# Minibinder mutations against 3-beta hydroxysteroid dehydrogenase

The target was 3-beta hydroxysteroid dehydrogenase from Actinomycetes.

Target sequence: MRLTDRVAVVTGGTSGIGRAVAQRLLDEGAAAVVITGRDARRGAEVADQLGKHAHFRAQDVVREEQWPALLDEVIGRFGRLDVLVNNAGSSGGDEPQDPAGTTLPHWRTIMADNLDSVFLGCRAAVAVMGRATPGSIVNMSSTAALMSTPRFVAYGAAKAAVTHLTRSVAVHCARAGLTLRCNSVHPAMIDTELGASLLQQFDADPQRARDGYLTRVPLGELGRPEDVAGAVAYLASDDSRYVTGTQLVVSGGLGA

Starting minibinder: GPRRSPARLTFALFRDLAEEGFSEDDLDDLLFGMQIRIQHGDVKLDPDGSNNNTYDHFEDVARPVLDPAQVERVRALIERFRAAE

Computed backbone of the complex, before any changes:
């Protein structure tokens, strides 16, 4: 167990990749994992399903004042904070994101949800982590940060900016004498609605080699939420103690 | 037909669009649109076991990417998928 006694916060941890990350940190021995989200009823249900060491706090990640309140509460309740996973974000919804069609208000909404939220999390973490115990910040990005997205320019720009922010925070923390690492994870398309039993039903997918998208994925299959969670657990643990400021791509070879 | 994950259903739709001669650039744009929505939890399974939410999201991704005639071809493909369920 690589995270014995560790305390973690996972934003947007009530579904998909964020929930799989929370589960993996618990499976690695975390003493507490605090998941956040906007829906308090759903969040409480998910925390119950994850078990007695999972806890839920309502949070809007673009609300600046909620960040010190959250991290101070976690430290006050559990005595430490070792891992922050900045996973919350948004797709930008149905409005156009091509260069000509993206409105400035829509651009700003996407930047707030996917970049400002990560900045606020990093700032809050730098204020309180990496002092009494070593710390790790893991920022969830996308393969959209690493290649052109001509129809999704705001989303791609925000996720690319997370890459640069990650490198800057990592170097800042090192120069400031904090034992606080900062890294990003860049998933391709991940099959977030499948459980282990549902994946077993599709093990012999005869269309995999013929799908145009899967010919772009050298490993020949979709990633699972657990594949991303494994990368996050590595970056959260001491196995990555010499890893900071890096981008970890979880894409099955897409974009390589 | 059996309930499918959004990602797998997206690949099945994508496979048939590729066979209909949609350009690689259009197919890449459709895939990124679905990838982004899936990553952020927009595409949920329907409680009744249908695939309607995934089909709706795929059409919504297609509308700003494709011209109107191409969008109608996507709708026709979705109708064929629904009929086979």

Every structure and binding outcome here came from computation, not experiment.

(1) The first mutant changed L to I at position 31 of the starting binder, the initial template. In helix 2, L31 had rested against the target's Y213. Predicted affinity stayed about the same, and the template kept leucine. I31 only grazed target M189, which suggested that this contact with Y213 contributed little.

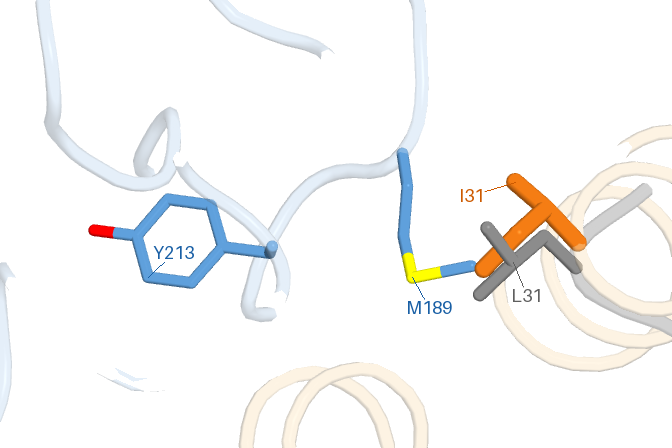
L to I at position 31, with the old side chain in gray, the new one in orange, and target M189 and Y213 in blue. The close-ups each come from a single predicted structure, whose polar contacts are dashed; only those that persist from model to model count as bonds in the text.

(2) Next came Q to H at position 35, where the helix 2 glutamine hydrogen-bonded to the target's S142, T143 and M189 backbone and lay against A188 and M189. Computed binding went down, so glutamine stayed. The mutant could not be placed reliably. A rigid ring probably could not reproduce the bonds of a flexible amide.

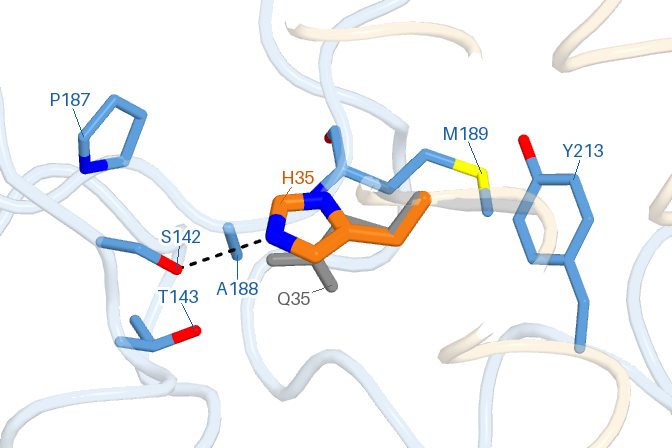
Q to H at position 35, with target S142, T143, A188 and M189.

(3) The mutation S to K at position 5 replaced a loop serine that hydrogen-bonded to target D191 and touched target L194. Predicted affinity decreased, and the template was unchanged. The modelled complex was too uncertain to read, but lysine may have been too long to replace a close hydroxyl bond, despite its complementary charge.

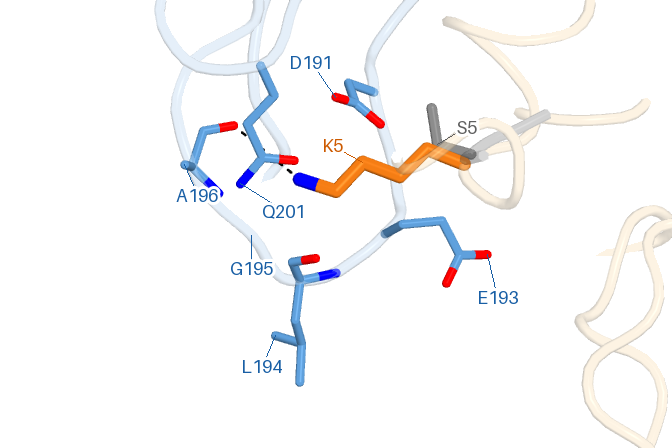
S to K at position 5, near target D191, E193 and L194.

(4) In helix 2, Q to L at position 39 removed an amide that hydrogen-bonded to the backbone of target S141. Computed binding went down, and the mutation was set aside. No dependable pose emerged, although leucine's inability to form that bond was a plausible cause.

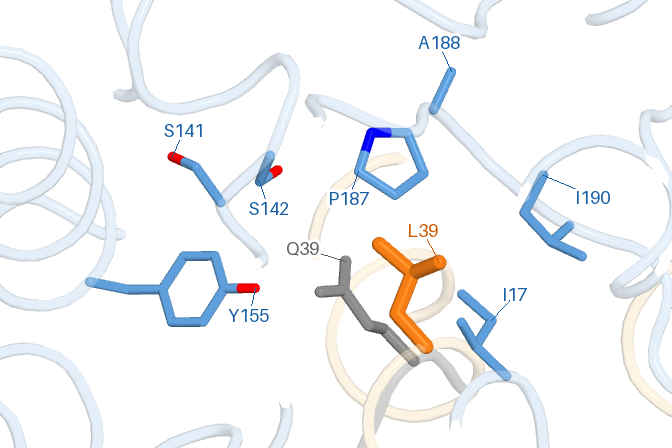
Q to L at position 39, with target S141, S142 and I190.

(5) Changing F to L at position 32 shrank a helix 2 side chain that sat against the target's A144, M147, T149 and F152. Predicted affinity increased, and this mutant became the template. L32 retained T149 and F152, while binder V65 gained contact with target R151. A smaller hydrophobic group perhaps let the binder settle more comfortably.

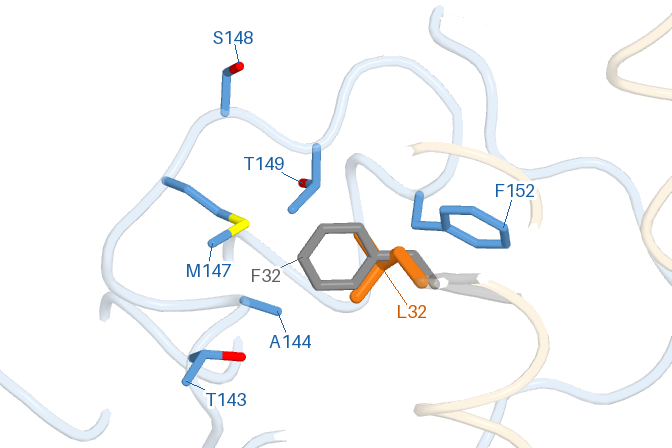
F to L at position 32, among target A144, M147, T149 and F152.

(6) In helix 1, E to Q at position 19 neutralized a residue with no persistent target contact. Computed binding was essentially unchanged, so glutamate remained. Q19 found no steady partner either, which may explain the indifference, though binder S5 now touched target E193.

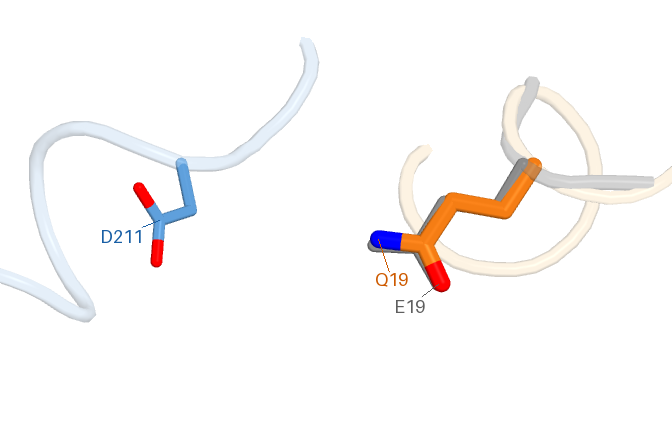
E to Q at position 19, with target D211.

(7) Also in helix 1, L to V at position 13 altered another residue without a lasting target contact. Predicted affinity decreased, and leucine was retained. V13 likewise had no partner, while binder L31 and P64 gained contacts with target R216 and P96, respectively. These contacts did not explain the loss. Valine's weaker preference for helices might have unsettled the binder's own fold.

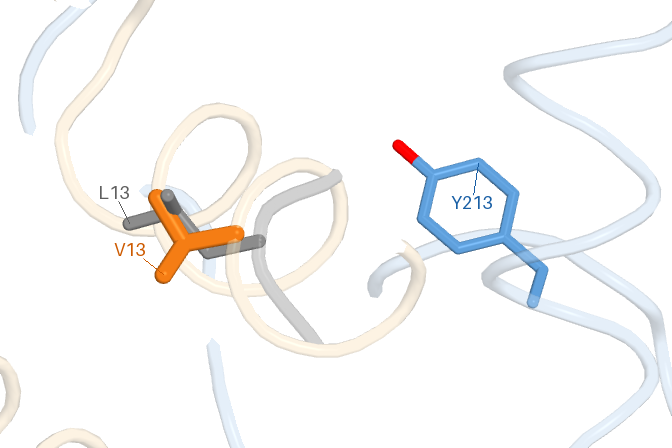
L to V at position 13, with target Y213.

(8) The mutation L to D at position 32 put a charge where leucine met the target's T149 and F152. Computed binding went down sharply, leaving L32 in the template. D32 touched only F152, and binder V65 lost target R151. Burying a carboxylate was probably costly. Together, the three residues tried here suggested a preference for a medium-sized hydrophobic side chain.

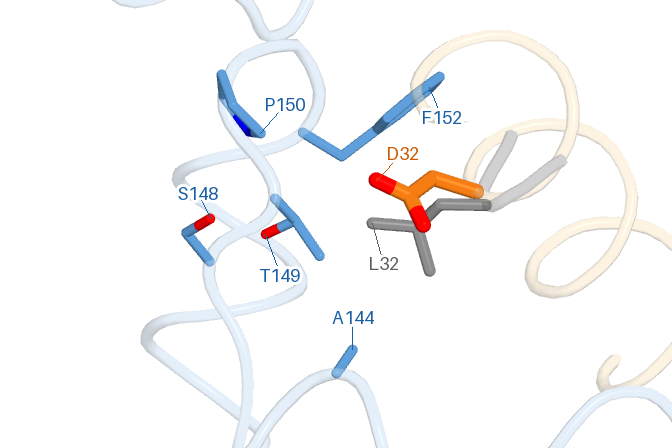
L to D at position 32, beside target T149 and F152.

(9) The change of Q to L at position 39 returned, now alongside L32, again removing the bond to target S141's backbone. Predicted affinity decreased greatly, and glutamine stayed. L39 leaned on target I190, while binder Q35 lost its hydrogen bonds to target S142 and the P187 backbone. The two glutamines appeared to work as a polar network that a greasy contact could not replace.

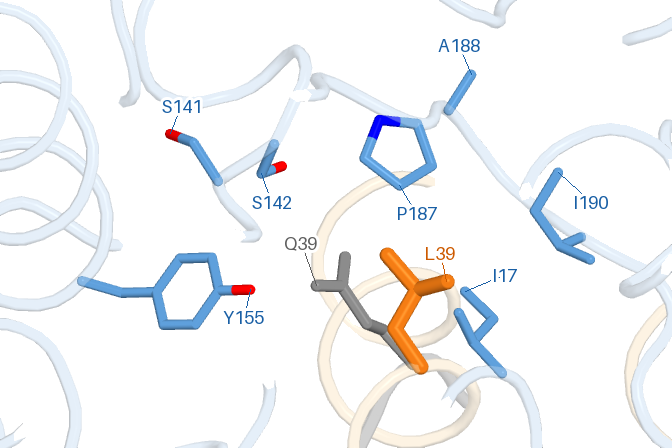
Q to L at position 39, with target S141, S142, P187 and I190.

(10) With I to F at position 36, a ring replaced the helix 2 isoleucine nestled against target S91, F152 and Y155. Computed binding went far down, and the mutant was dropped. F36 kept those partners and added target A144, and binder R37 reached S91. However, binder L32, Q35 and V65 lost their respective contacts with target T149, P187 and R151. The extra bulk likely displaced its neighbors.

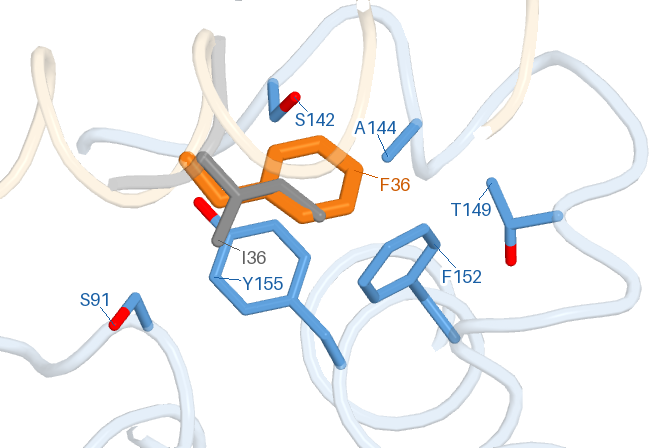
I to F at position 36, among target S91, A144, F152 and Y155.

(11) Farther along helix 2, I to F at position 38 enlarged a residue touching target M189. Predicted affinity held roughly level, and the template stood. F38 still met M189. Binder L31, L45 and P64 gained contacts, but A7 lost target M189 and R8 lost its salt bridge to target D191, so gains and losses may have cancelled.

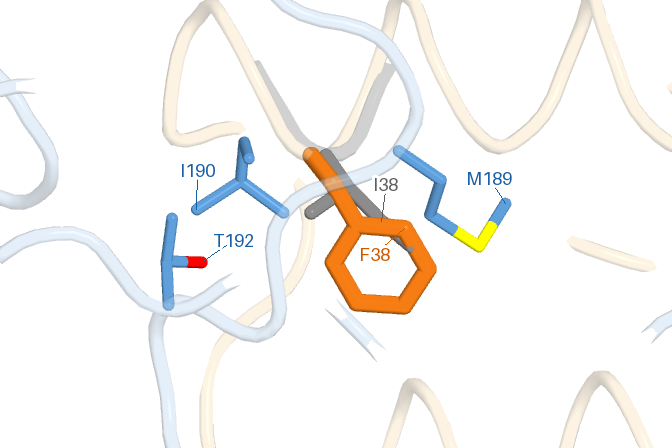
I to F at position 38, with target M189, I190 and T192.

(12) In helix 1, A to T at position 7 replaced an alanine tucked against target M189, D191 and L222. Computed binding went down, so alanine was kept. T7 held those contacts and added a hydrogen bond to the backbone of target I190. Binder F14 and L31 also gained contacts, while I38 lost M189. The contacts gave no clear explanation, though a branched side chain may have crowded this spot.

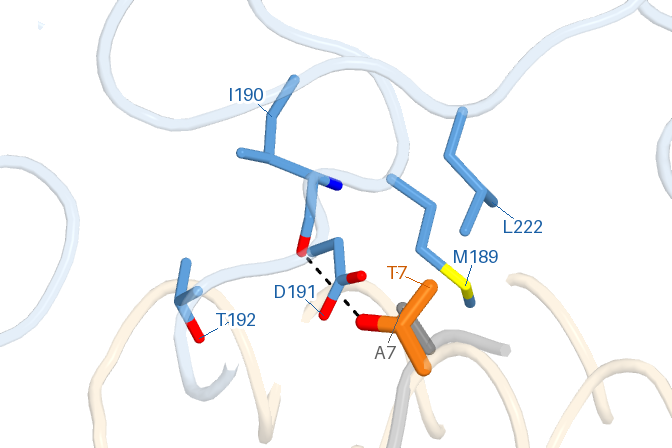
A to T at position 7, with target M189, I190, D191 and L222.

(13) The next mutant carried R to M at position 15, where the helix 1 arginine lay along target D211 and Y213. Predicted affinity increased, and M15 joined L32 in the template. Methionine touched target G212, as binder F11 now did, and binder D16 formed a salt bridge with target R208. Removing a positive charge plausibly eased R208's approach, while methionine suited the exposed surface at glycine.

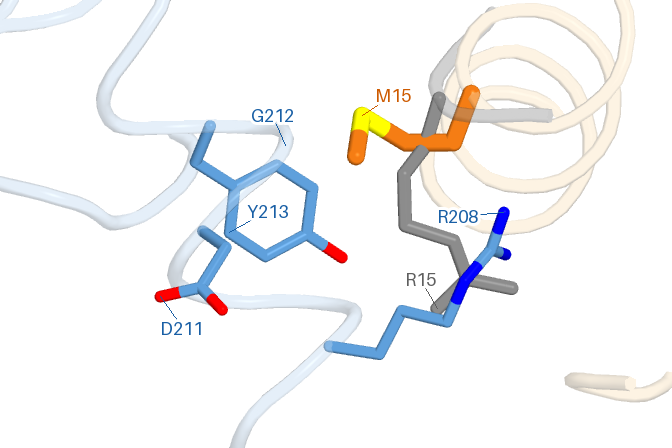
R to M at position 15, near target R208, D211, G212 and Y213.

(14) In helix 2, D to E at position 28 lengthened an acid that formed a salt bridge with target R216. Computed binding went down steeply, and aspartate remained. E28 preserved the bridge, but binder D16 and E19 both lost theirs to target R208, and binder Q35 lost its bond to the target's P187 backbone. Accommodating the extra carbon may have shifted the whole binder.

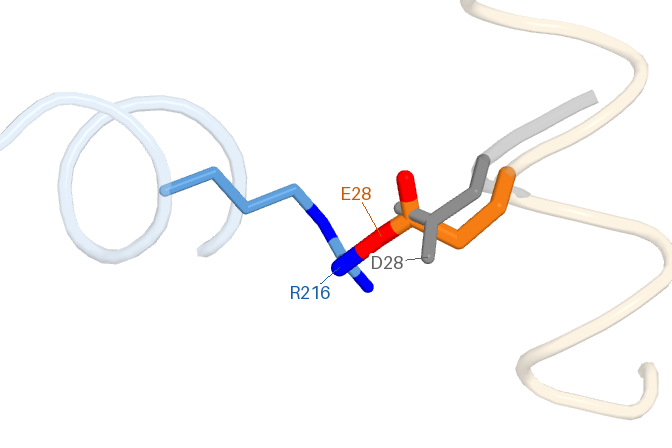
D to E at position 28, with target R216.

(15) In helix 3, D to R at position 60 reversed a negative charge lying close to the target's D94. Predicted affinity increased, and the mutation entered the template. R60 lay against D94 and formed a salt bridge with it. Elsewhere, binder S5 replaced P6 against target E193, and binder D29 lost its bridge to target R151. Turning repulsion into attraction probably outweighed that loss.

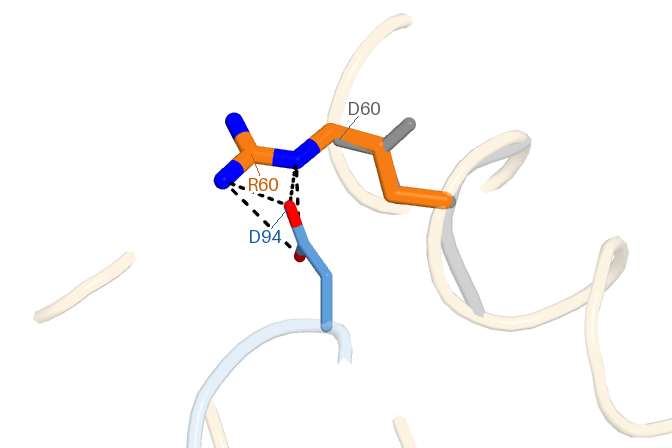
D to R at position 60, with target D94.

(16) The mutation F to M at position 11 removed a helix 1 ring set among target M189, G212, Y213 and L222. Computed binding went down by a large margin, so phenylalanine stayed. M11 kept Y213 and L222 and reached target L214, but lost M189 and G212. A thin, flexible chain seemingly filled this hydrophobic patch less well than a broad ring.

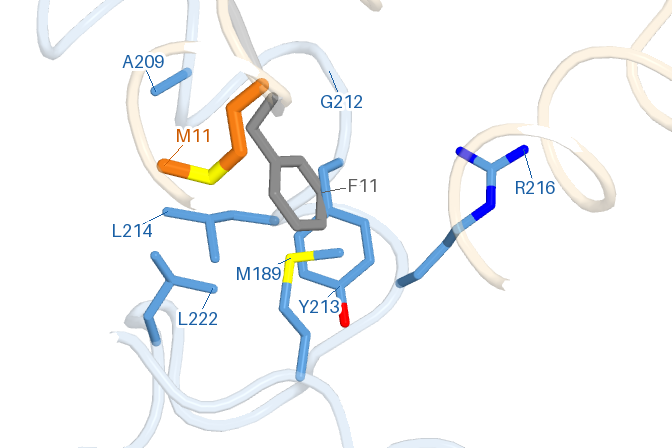
F to M at position 11, among target M189, G212, Y213, L214 and L222.

The best design combined F to L at position 32, R to M at position 15 and D to R at position 60. Its predicted affinity was far above that of the start, and its interface was modelled with confidence.

Final sequence: GPRRSPARLTFALFMDLAEEGFSEDDLDDLLLGMQIRIQHGDVKLDPDGSNNNTYDHFERVARPVLDPAQVERVRALIERFRAAE

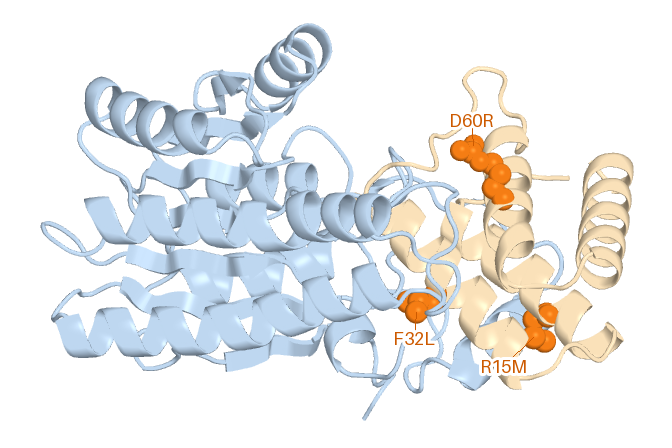
The final complex, with the target in pale blue, the binder in pale orange and the side chains that differ from the start as orange spheres.

Overall, the predictions favored a binder with closely fitted hydrophobic residues: an aromatic ring at position 11 against target M189, Y213 and L222, and leucine at 32 and isoleucine at 36 against target F152. They preferred glutamines at binder positions 35 and 39 for hydrogen bonding around target S141 to T143, and small residues, serine at 5 and alanine at 7, beside target D191. Near the other charged patches, they favored neutral methionine at 15 by target R208, short aspartate at 28 facing target R216, and arginine at 60 facing target D94.

Binder positions 19, 31 and 38 tolerated the one mutation tried at each. The predictions argued against rings at 32, 35 or 36, an acid at 32 or 60, methionine at 11, valine at 13, leucine at 39, and larger side chains at 5, 7 or 28.